# Nanobody variants against a Variovorax monooxygenase family protein

The starting design was a nanobody (VHH) modelled against an antibiotic biosynthesis monooxygenase family protein from Variovorax, possibly a single domain of it. All structures and outcomes here are model predictions, and real binding may differ.

Target: MIVEVAEFRVKAEDHAEFGKALATGVEKFLSRSRGYRSHRILGGIESLGRYLLVVQWESVEDHMHGFRGGPTFADWRAIISPFFVQPPKMEHFAISDES

Starting design: QVQLQESGGGLVQAGGSLRLSCAASGRTFGLGYIGWFRQAPGKEREFVAAIEWYDPSTYDADSVKGRFAISRDNAKNTVYLQMNSLKPEDTAVYYCAAQLSLSDWDSAESYNYWGQGTQVTVSS

Predicted structure:
Amino acid sequence: MIVEVAEFRVKAEDHAEFGKALATGVEKFLSRSRGYRSHRILGGIESLGRYLLVVQWESVEDHMHGFRGGPTFADWRAIISPFFVQPPKMEHFAISDES
Amino acid sequence: QVQLQESGGGLVQAGGSLRLSCAASGRTFGLGYIGWFRQAPGKEREFVAAIEWYDPSTYDADSVKGRFAISRDNAKNTVYLQMNSLKPEDTAVYYCAAQLSLSDWDSAESYNYWGQGTQVTVSS
């Protein structure tokens, strides 16, 4: 299990519409990809134009090859990329807090 | 993990052209940015160009804009740097680098894997 964190920057005036677009893209495409487990969409409080998409994946390969290299990635980008004011940033994390 | 092997370096006269290749092998499924950096003797390593593995986005340093072009052939797991209108100041060791993220494309510390480098020498 790993966690993807993607940061999107959009115009502050577009924040509500982008939030809807991001949720639609997740429902239609991201959440249907092999190895998807769960997600959260975080809208910035201090910066209305900042969003984080946090996705739990079974593996980095499921995200980077399965989804990003898969057949629906272009459709995903078509929904969200018209809002971008800069390229998204994205990293993967292991969950470190276990008991 | 990911192994990177550069080729195509050499000696060329000013105004000439070279094409560098970077062959990626191993766990290539997770590649985000793949890029080229260069380092001349006594200088710090500098960003040259980067390309996203699954998207056509490319980025170039201002010092090479219009002269160098990065491209990729995913079927061959290979990234290319076409270098045209070469100048003596382009003389350096050129390194291929890869990151598994989409962090800063122009920051060497964001790159996890590095090739051994290939020498490019531009004579006047």
């Amino acid at each position: 299990m790993i966690v993807e964190v993607a940061e999107f920057r959009v115009k502050a005036e577009d924040h509500a519409e982008f939030g809807k677009a991001l949720a639609t893209g997740v429902e239609k495409f991201l959440s249907r990809s092999r190895g998807y487990r769960s997600h959260r969409i975080l809208g910035g409080i201090e910066s209305l134009g900042r969003y984080l998409l946090v996705v739990q994946w079974e593996s980095v390969e499921d995200h980077m090859h399965g989804f990003r290299g898969g057949p629906t990635f272009a459709d995903w980008r078509a929904i969200i990329s018209p809002f971008f004011v800069q390229p998204p940033k994205m990293e993967h994390f292991a969950i470190s807090d276990e008991s | 993990q990911v192994q990177l092997q550069e080729s195509g370096g050499g000696l060329v006269q000013a105004g000439g052209s070279l094409r560098l290749s970077c062959a990626a092998s191993g766990r290539t499924f997770g590649l985000g940015y793949i890029g080229w950096f260069r380092q001349a003797p006594g200088k710090e390593r500098e960003f040259v160009a980067a390309i996203e593995w699954y998207d056509p986005s490319t980025y170039d340093a201002d010092s090479v804009k219009g002269r160098f072009a990065i491209s990729r052939d995913n079927a061959k797991n290979t990234v290319y740097l076409q270098m045209n209108s070469l100048k003596p100041e382009d003389t350096a060791v050129y390194y291929c680098a890869a990151q598994l993220s989409l962090s800063d494309w122009d920051s060497a510390e964001s790159y996890n894997y590095w090739g051994q480098g290939t020498q490019v020498t531009v004579s006047s």

Numbering runs sequentially along each chain, without an antibody scheme. The binder's CDR1 and CDR2 lay against a helical part of the target. Phe29 packed on target Glu61 and His65, while Tyr54 covered His65, Arg68 and Gly69 and hydrogen-bonded to His65. Binder Glu52 and Asp55 formed salt bridges with Arg68 and Arg77, respectively, and binder Tyr59 and Trp105 rested on Pro87 in a target loop.

CDR3 followed a target strand. Its Leu102 packed on Met90 and shared a backbone hydrogen bond with it, Ser101 and Ser103 met Glu91, and Asp104 paired with Lys89. Each variant was compared with the parent, the best design up to that point. Mutated residues are always the binder's, and the partners named for them are the target's.

1. Ser57 to Gln and Trp105 to Tyr were made together. Ser57 had no stable partner, and Trp105 lay on Pro87. The variant was more likely to bind, by the model, and became the parent. Tyr105 still covered Pro87, Gln57 found no lasting contact, and binder Tyr54 added packing on Met64. A smaller aromatic ring apparently sufficed against the proline, but neither mutation can be credited alone.

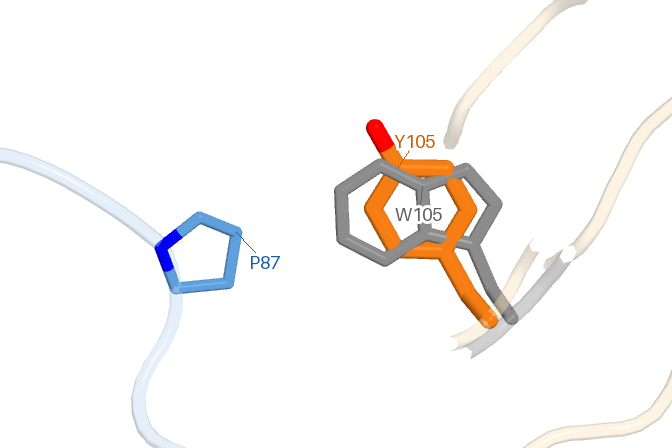
Trp105 to Tyr beside target Pro87, with the old side chain gray, the new one orange and target residues blue. In every panel, a dashed line is a polar contact in that particular model; only those that persist from model to model count as bonds in the text.

2. Tyr33 in CDR1, which only grazed Pro87 and Pro88, was changed to Leu. Predicted affinity was lower. Leu33 had no consistent contact with the target, although binder Ser103 gained packing on Glu91. The tyrosine may have mattered more than its light contact suggested, perhaps by supporting the neighbouring binder loops.

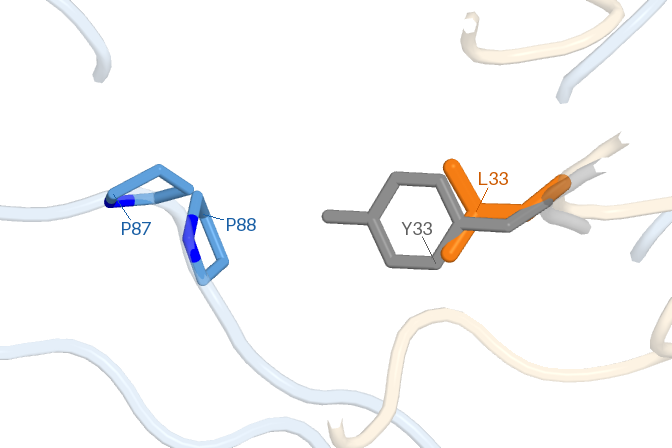
Tyr33 to Leu, with target Pro87 and Pro88.

3. The same Tyr33, at the edge of the two prolines, was changed to Pro. This was predicted to be very harmful, and the model could not place the binder with confidence. Proline removes the aromatic ring and a backbone hydrogen-bond donor, so it may have disturbed the end of CDR1 as well.

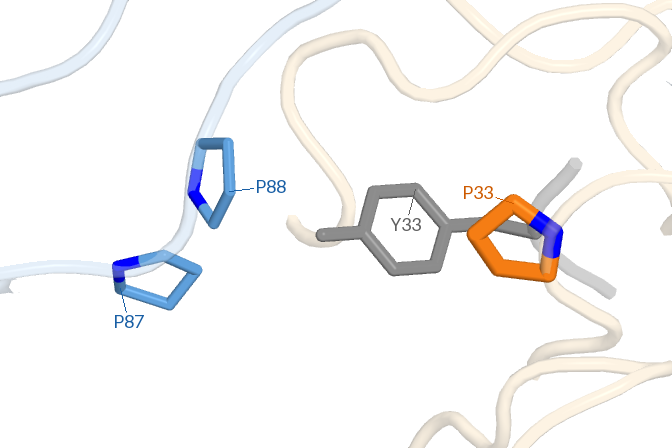
Tyr33 to Pro, shown with target Pro87 and Pro88.

4. Gly30, in faint contact with Met64, was changed to Ser. The variant outperformed the parent in silico and replaced it. Ser30 brushed both Val60 and Met64. Binder Phe29 left His65 and now lay on Val60 and Glu61, and Tyr54 lost its hydrogen bond to His65. These contacts do not readily explain the gain, though serine may have steadied a flexible loop.

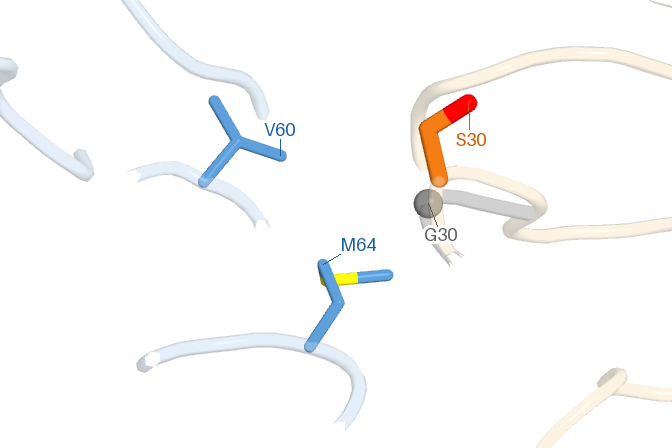
Gly30 to Ser near target Val60 and Met64.

5. Phe29 to Ile was combined with Tyr33 to Trp. Phe29 had packed on Val60 and Glu61, and Tyr33 had skimmed Pro87 and Pro88. The result was expected to be a much weaker binder. Ile29 lay on Glu61 and His65, away from Val60, and Trp33 made no stable contact. A new salt bridge from binder Arg27 to Glu61 did not compensate. Lost hydrophobic cover on Val60 or a poorly fitting tryptophan could have been responsible.

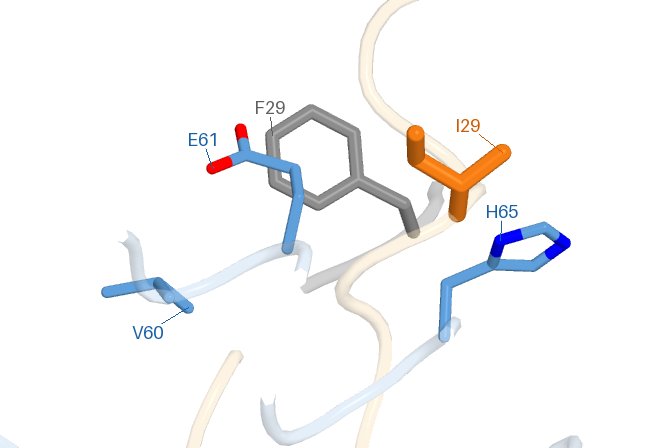
Phe29 to Ile, with target Val60, Glu61 and His65.

6. Leu31, which made only marginal contact with Met64, was changed to Ile. The mutation was predicted to be harmless but no improvement, and the parent was kept. Ile31 touched Met64 just as lightly, and binder Glu52 gained a salt bridge to Arg77. The two similarly sized aliphatic side chains seemed interchangeable here.

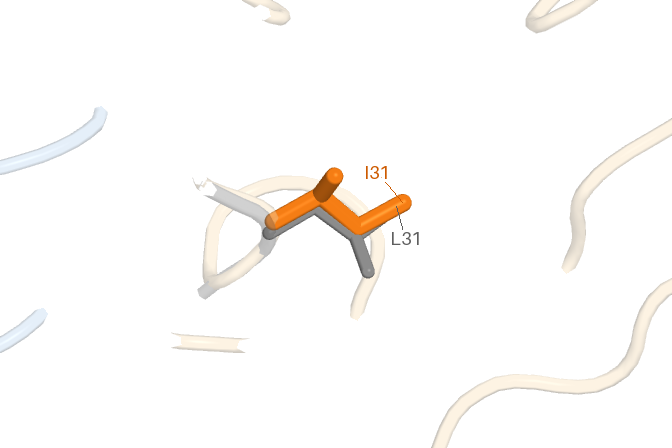
Leu31 to Ile, with no target residue near enough to be drawn.

7. Tyr54 in CDR2 was changed to Gln. Its ring had spread across Met64, His65, Arg68 and Gly69. By the model, the variant was far less likely to bind. Gln54 kept only the packing on Arg68, and new contacts from binder Phe29 to His65 and Glu52 to Arg77 did not offset the loss. A broad, flat ring probably suited this helix, where glycine leaves room for close approach.

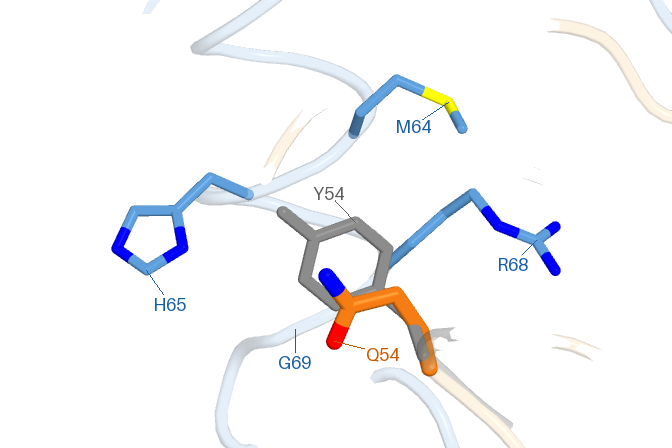
Tyr54 to Gln against target Met64, His65, Arg68 and Gly69.

8. Phe29 to Gly and Gly32 to Arg were tested together. Phe29 had covered Val60 and Glu61, while Gly32 had scarcely reached Met64. Predicted affinity was much lower, and no reliable binding arrangement emerged. Removing the phenyl ring may have cost packing, and arginine may have been too bulky for the glycine's place, but the two effects were not separated.

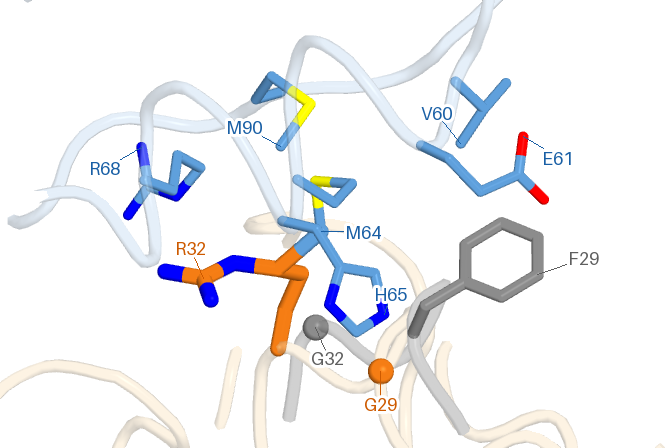
Phe29 to Gly and Gly32 to Arg, with target Val60, Glu61, Met64, His65, Arg68 and Met90.

9. Tyr33 to Asn was paired with Tyr54 to Leu. The first tyrosine had bordered Pro87 and Pro88, and the second had lain along the helix from Met64 to Gly69. The pair underperformed badly in silico, leaving the binder's placement uncertain. Each tyrosine had already proved sensitive on its own, so both substitutions may have contributed.

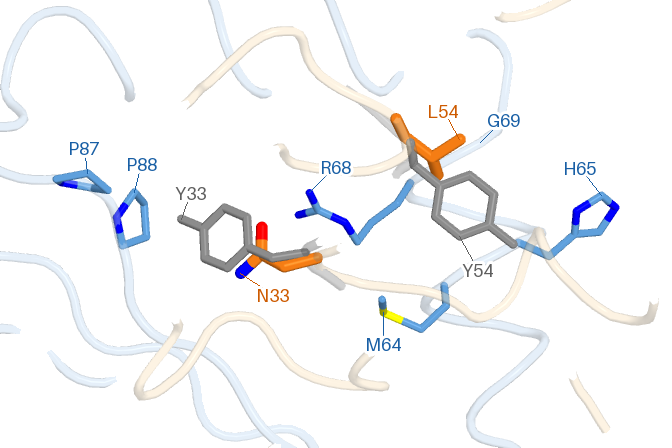
Tyr54 to Leu and Tyr33 to Asn, with target Met64, His65, Arg68, Gly69, Pro87 and Pro88.

10. Phe29, on Val60 and Glu61, was changed to Asn, and Leu31, just touching Met64, to Ile. A weaker binder was expected. Asn29 packed only on His65, and Ile31 kept its slight contact. Binder Arg27, Glu52 and Tyr54 gained polar bonds to Glu61, Arg77 and His65, respectively. Since Ile31 alone had been neutral, the loss of the phenylalanine's packing was the likelier cause.

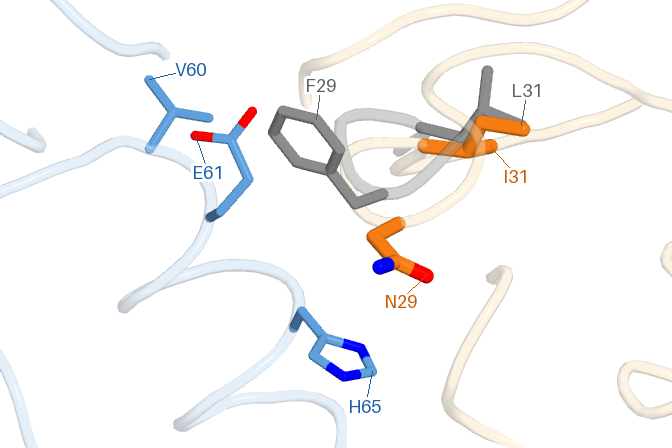
Phe29 to Asn and Leu31 to Ile, with target Val60, Glu61 and His65.

11. Leu102 in CDR3, which packed on Met90 and hydrogen-bonded to its backbone, was changed to Gln. The model predicted this to be harmful. Gln102 retained both contacts and added a hydrogen bond to Arg68, while binder Glu52 paired with Arg77. A polar amide was probably a poorer neighbour for methionine than leucine, even with the extra bond.

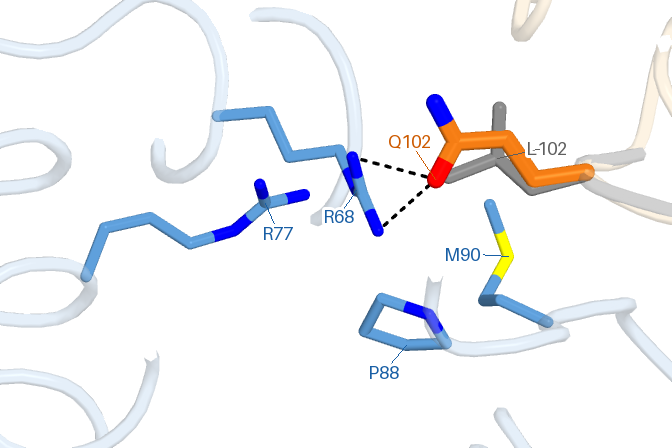
Leu102 to Gln among target Arg68, Arg77, Pro88 and Met90.

12. Phe29 to Asp and Leu102 to Ser altered the residues lying on Val60 and Glu61 and on Met90, respectively. The variant fell far below the parent in silico. Asp29 packed on Glu61 and His65, bringing two negative charges close together. Ser102 kept the packing and backbone bond with Met90, and binder Tyr54 and Ser103 gained contacts with His65 and Glu91. Charge repulsion and reduced hydrophobic surface were both plausible causes.

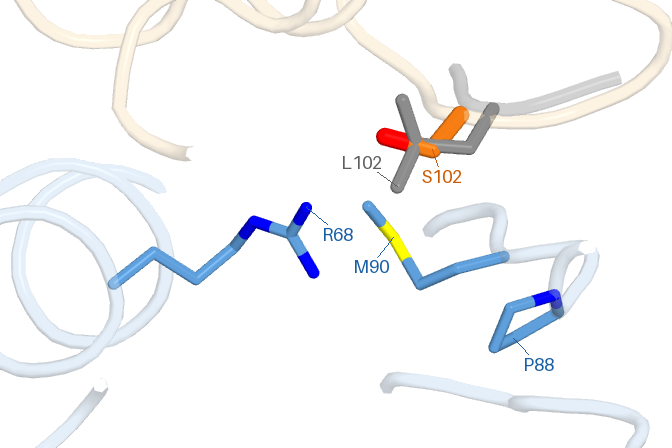
Leu102 to Ser, with target Arg68, Pro88 and Met90.

13. Gly32 to Ser was made along with Ser101 to Arg. Gly32 had brushed Met64, and Ser101 had packed on Glu91. Predicted affinity was higher, and this variant became the parent. Arg101 kept the packing and added a salt bridge to Glu91, while Ser32 lightly touched Met64 and Met90. Binder Leu102 also reached Lys89, and Glu52 paired with Arg77. Matching the charge of Glu91 was a plausible benefit, although neither mutation was tested alone.

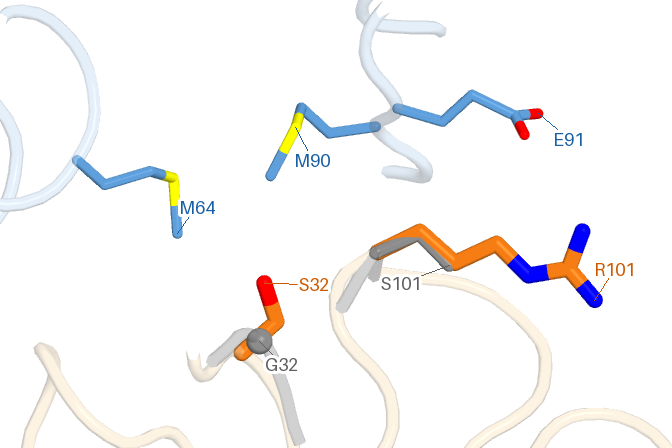
Ser101 to Arg and Gly32 to Ser, with target Met64, Met90 and Glu91.

14. Leu102, now packed on Lys89 and Met90 and still bonded to the Met90 backbone, was changed to Glu. The variant was less likely to bind, according to the model. Glu102 formed a salt bridge with Arg68 and kept both Met90 contacts, but lost the packing on Lys89. As with glutamine, a new polar bond apparently could not replace leucine's hydrophobic fit.

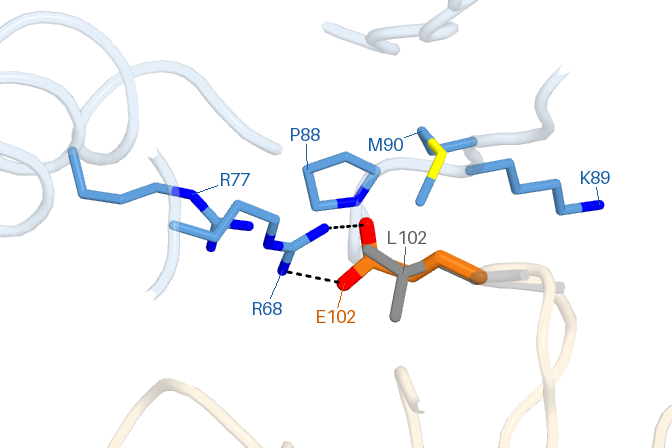
Leu102 to Glu among target Arg68, Arg77, Pro88, Lys89 and Met90.

15. Leu31, on the fringe of Met64, was changed to His. The model expected a far weaker binder and found no convincing placement for it. So light a target contact does not explain this. Because isoleucine had been tolerated, the position may need an aliphatic side chain to hold CDR1 in shape.

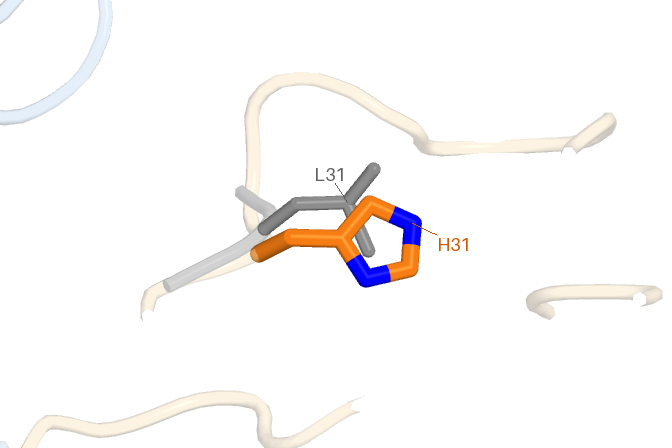
Leu31 to His, with no target residue within drawing range.

16. Phe29 to Ile was combined with Ser103 to Phe. Phe29 had rested on Val60 and Glu61, and Ser103 had been in slight contact with Lys89. The variant underperformed in silico. Ile29 retained only Glu61, and Phe103 packed on Glu91. Losing Val60 again fitted the earlier Phe29 variants, but the new ring at 103 may also have played a part.

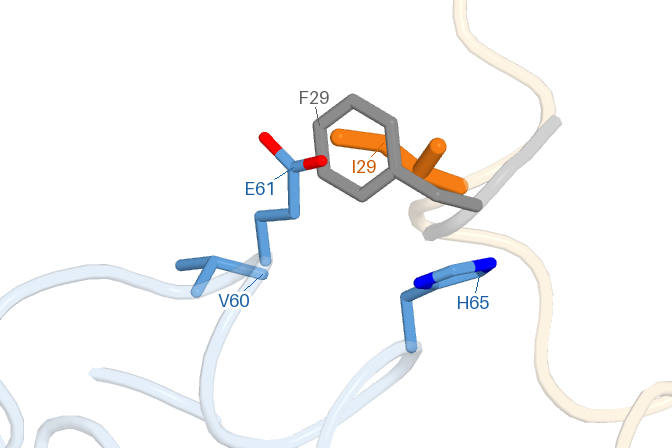
Phe29 to Ile, shown with target Val60, Glu61 and His65.

The best design overall was variant 13, which carried Gly30 to Ser, Gly32 to Ser, Ser57 to Gln, Ser101 to Arg and Trp105 to Tyr. Its interface was modelled with confidence, and it was expected to be a much stronger binder than the starting design.

Final design: QVQLQESGGGLVQAGGSLRLSCAASGRTFSLSYIGWFRQAPGKEREFVAAIEWYDPQTYDADSVKGRFAISRDNAKNTVYLQMNSLKPEDTAVYYCAAQLRLSDYDSAESYNYWGQGTQVTVSS

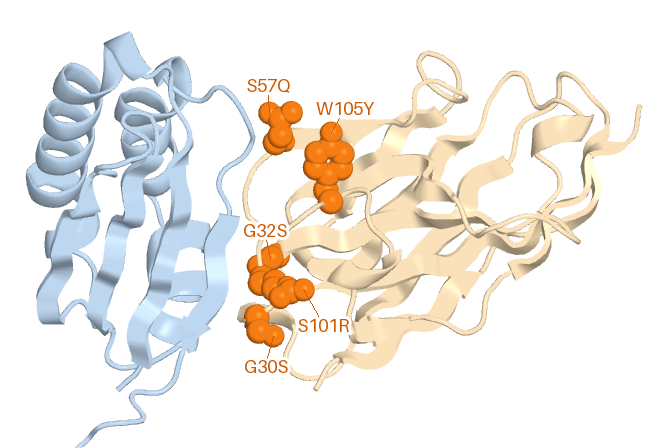
The whole final complex, with the target pale blue, the binder pale orange and side chains that differ from the start as orange spheres.

For this target, the predictions favored aromatic packing on the helix and hydrophobic packing on the strand. Binder Tyr54 covered Met64, His65, Arg68 and Gly69, Phe29 covered Val60 and Glu61, and Leu102 lay on Lys89 and Met90 with a backbone bond to the latter. Complementary charges surrounded these contacts: binder Glu52 with Arg68 and Arg77, Asp55 with Arg77, Arg101 with Glu91, and Asp104 with Lys89. Binder Tyr59 on Pro87 and Asp55 on Phe73 added packing, though the roles of positions 52, 55, 59 and 104 were never tested by mutation.

In the binder's CDR1, the predictions favored serine at 30, leucine or isoleucine at 31 and tyrosine at 33, with serine accommodated at 32, despite their slight target contacts. They argued against removing the rings at 29 and 54, placing an acid beside target Glu61, putting histidine at 31 or proline at 33, and trading Leu102 for a polar residue, even one that bonds to Arg68.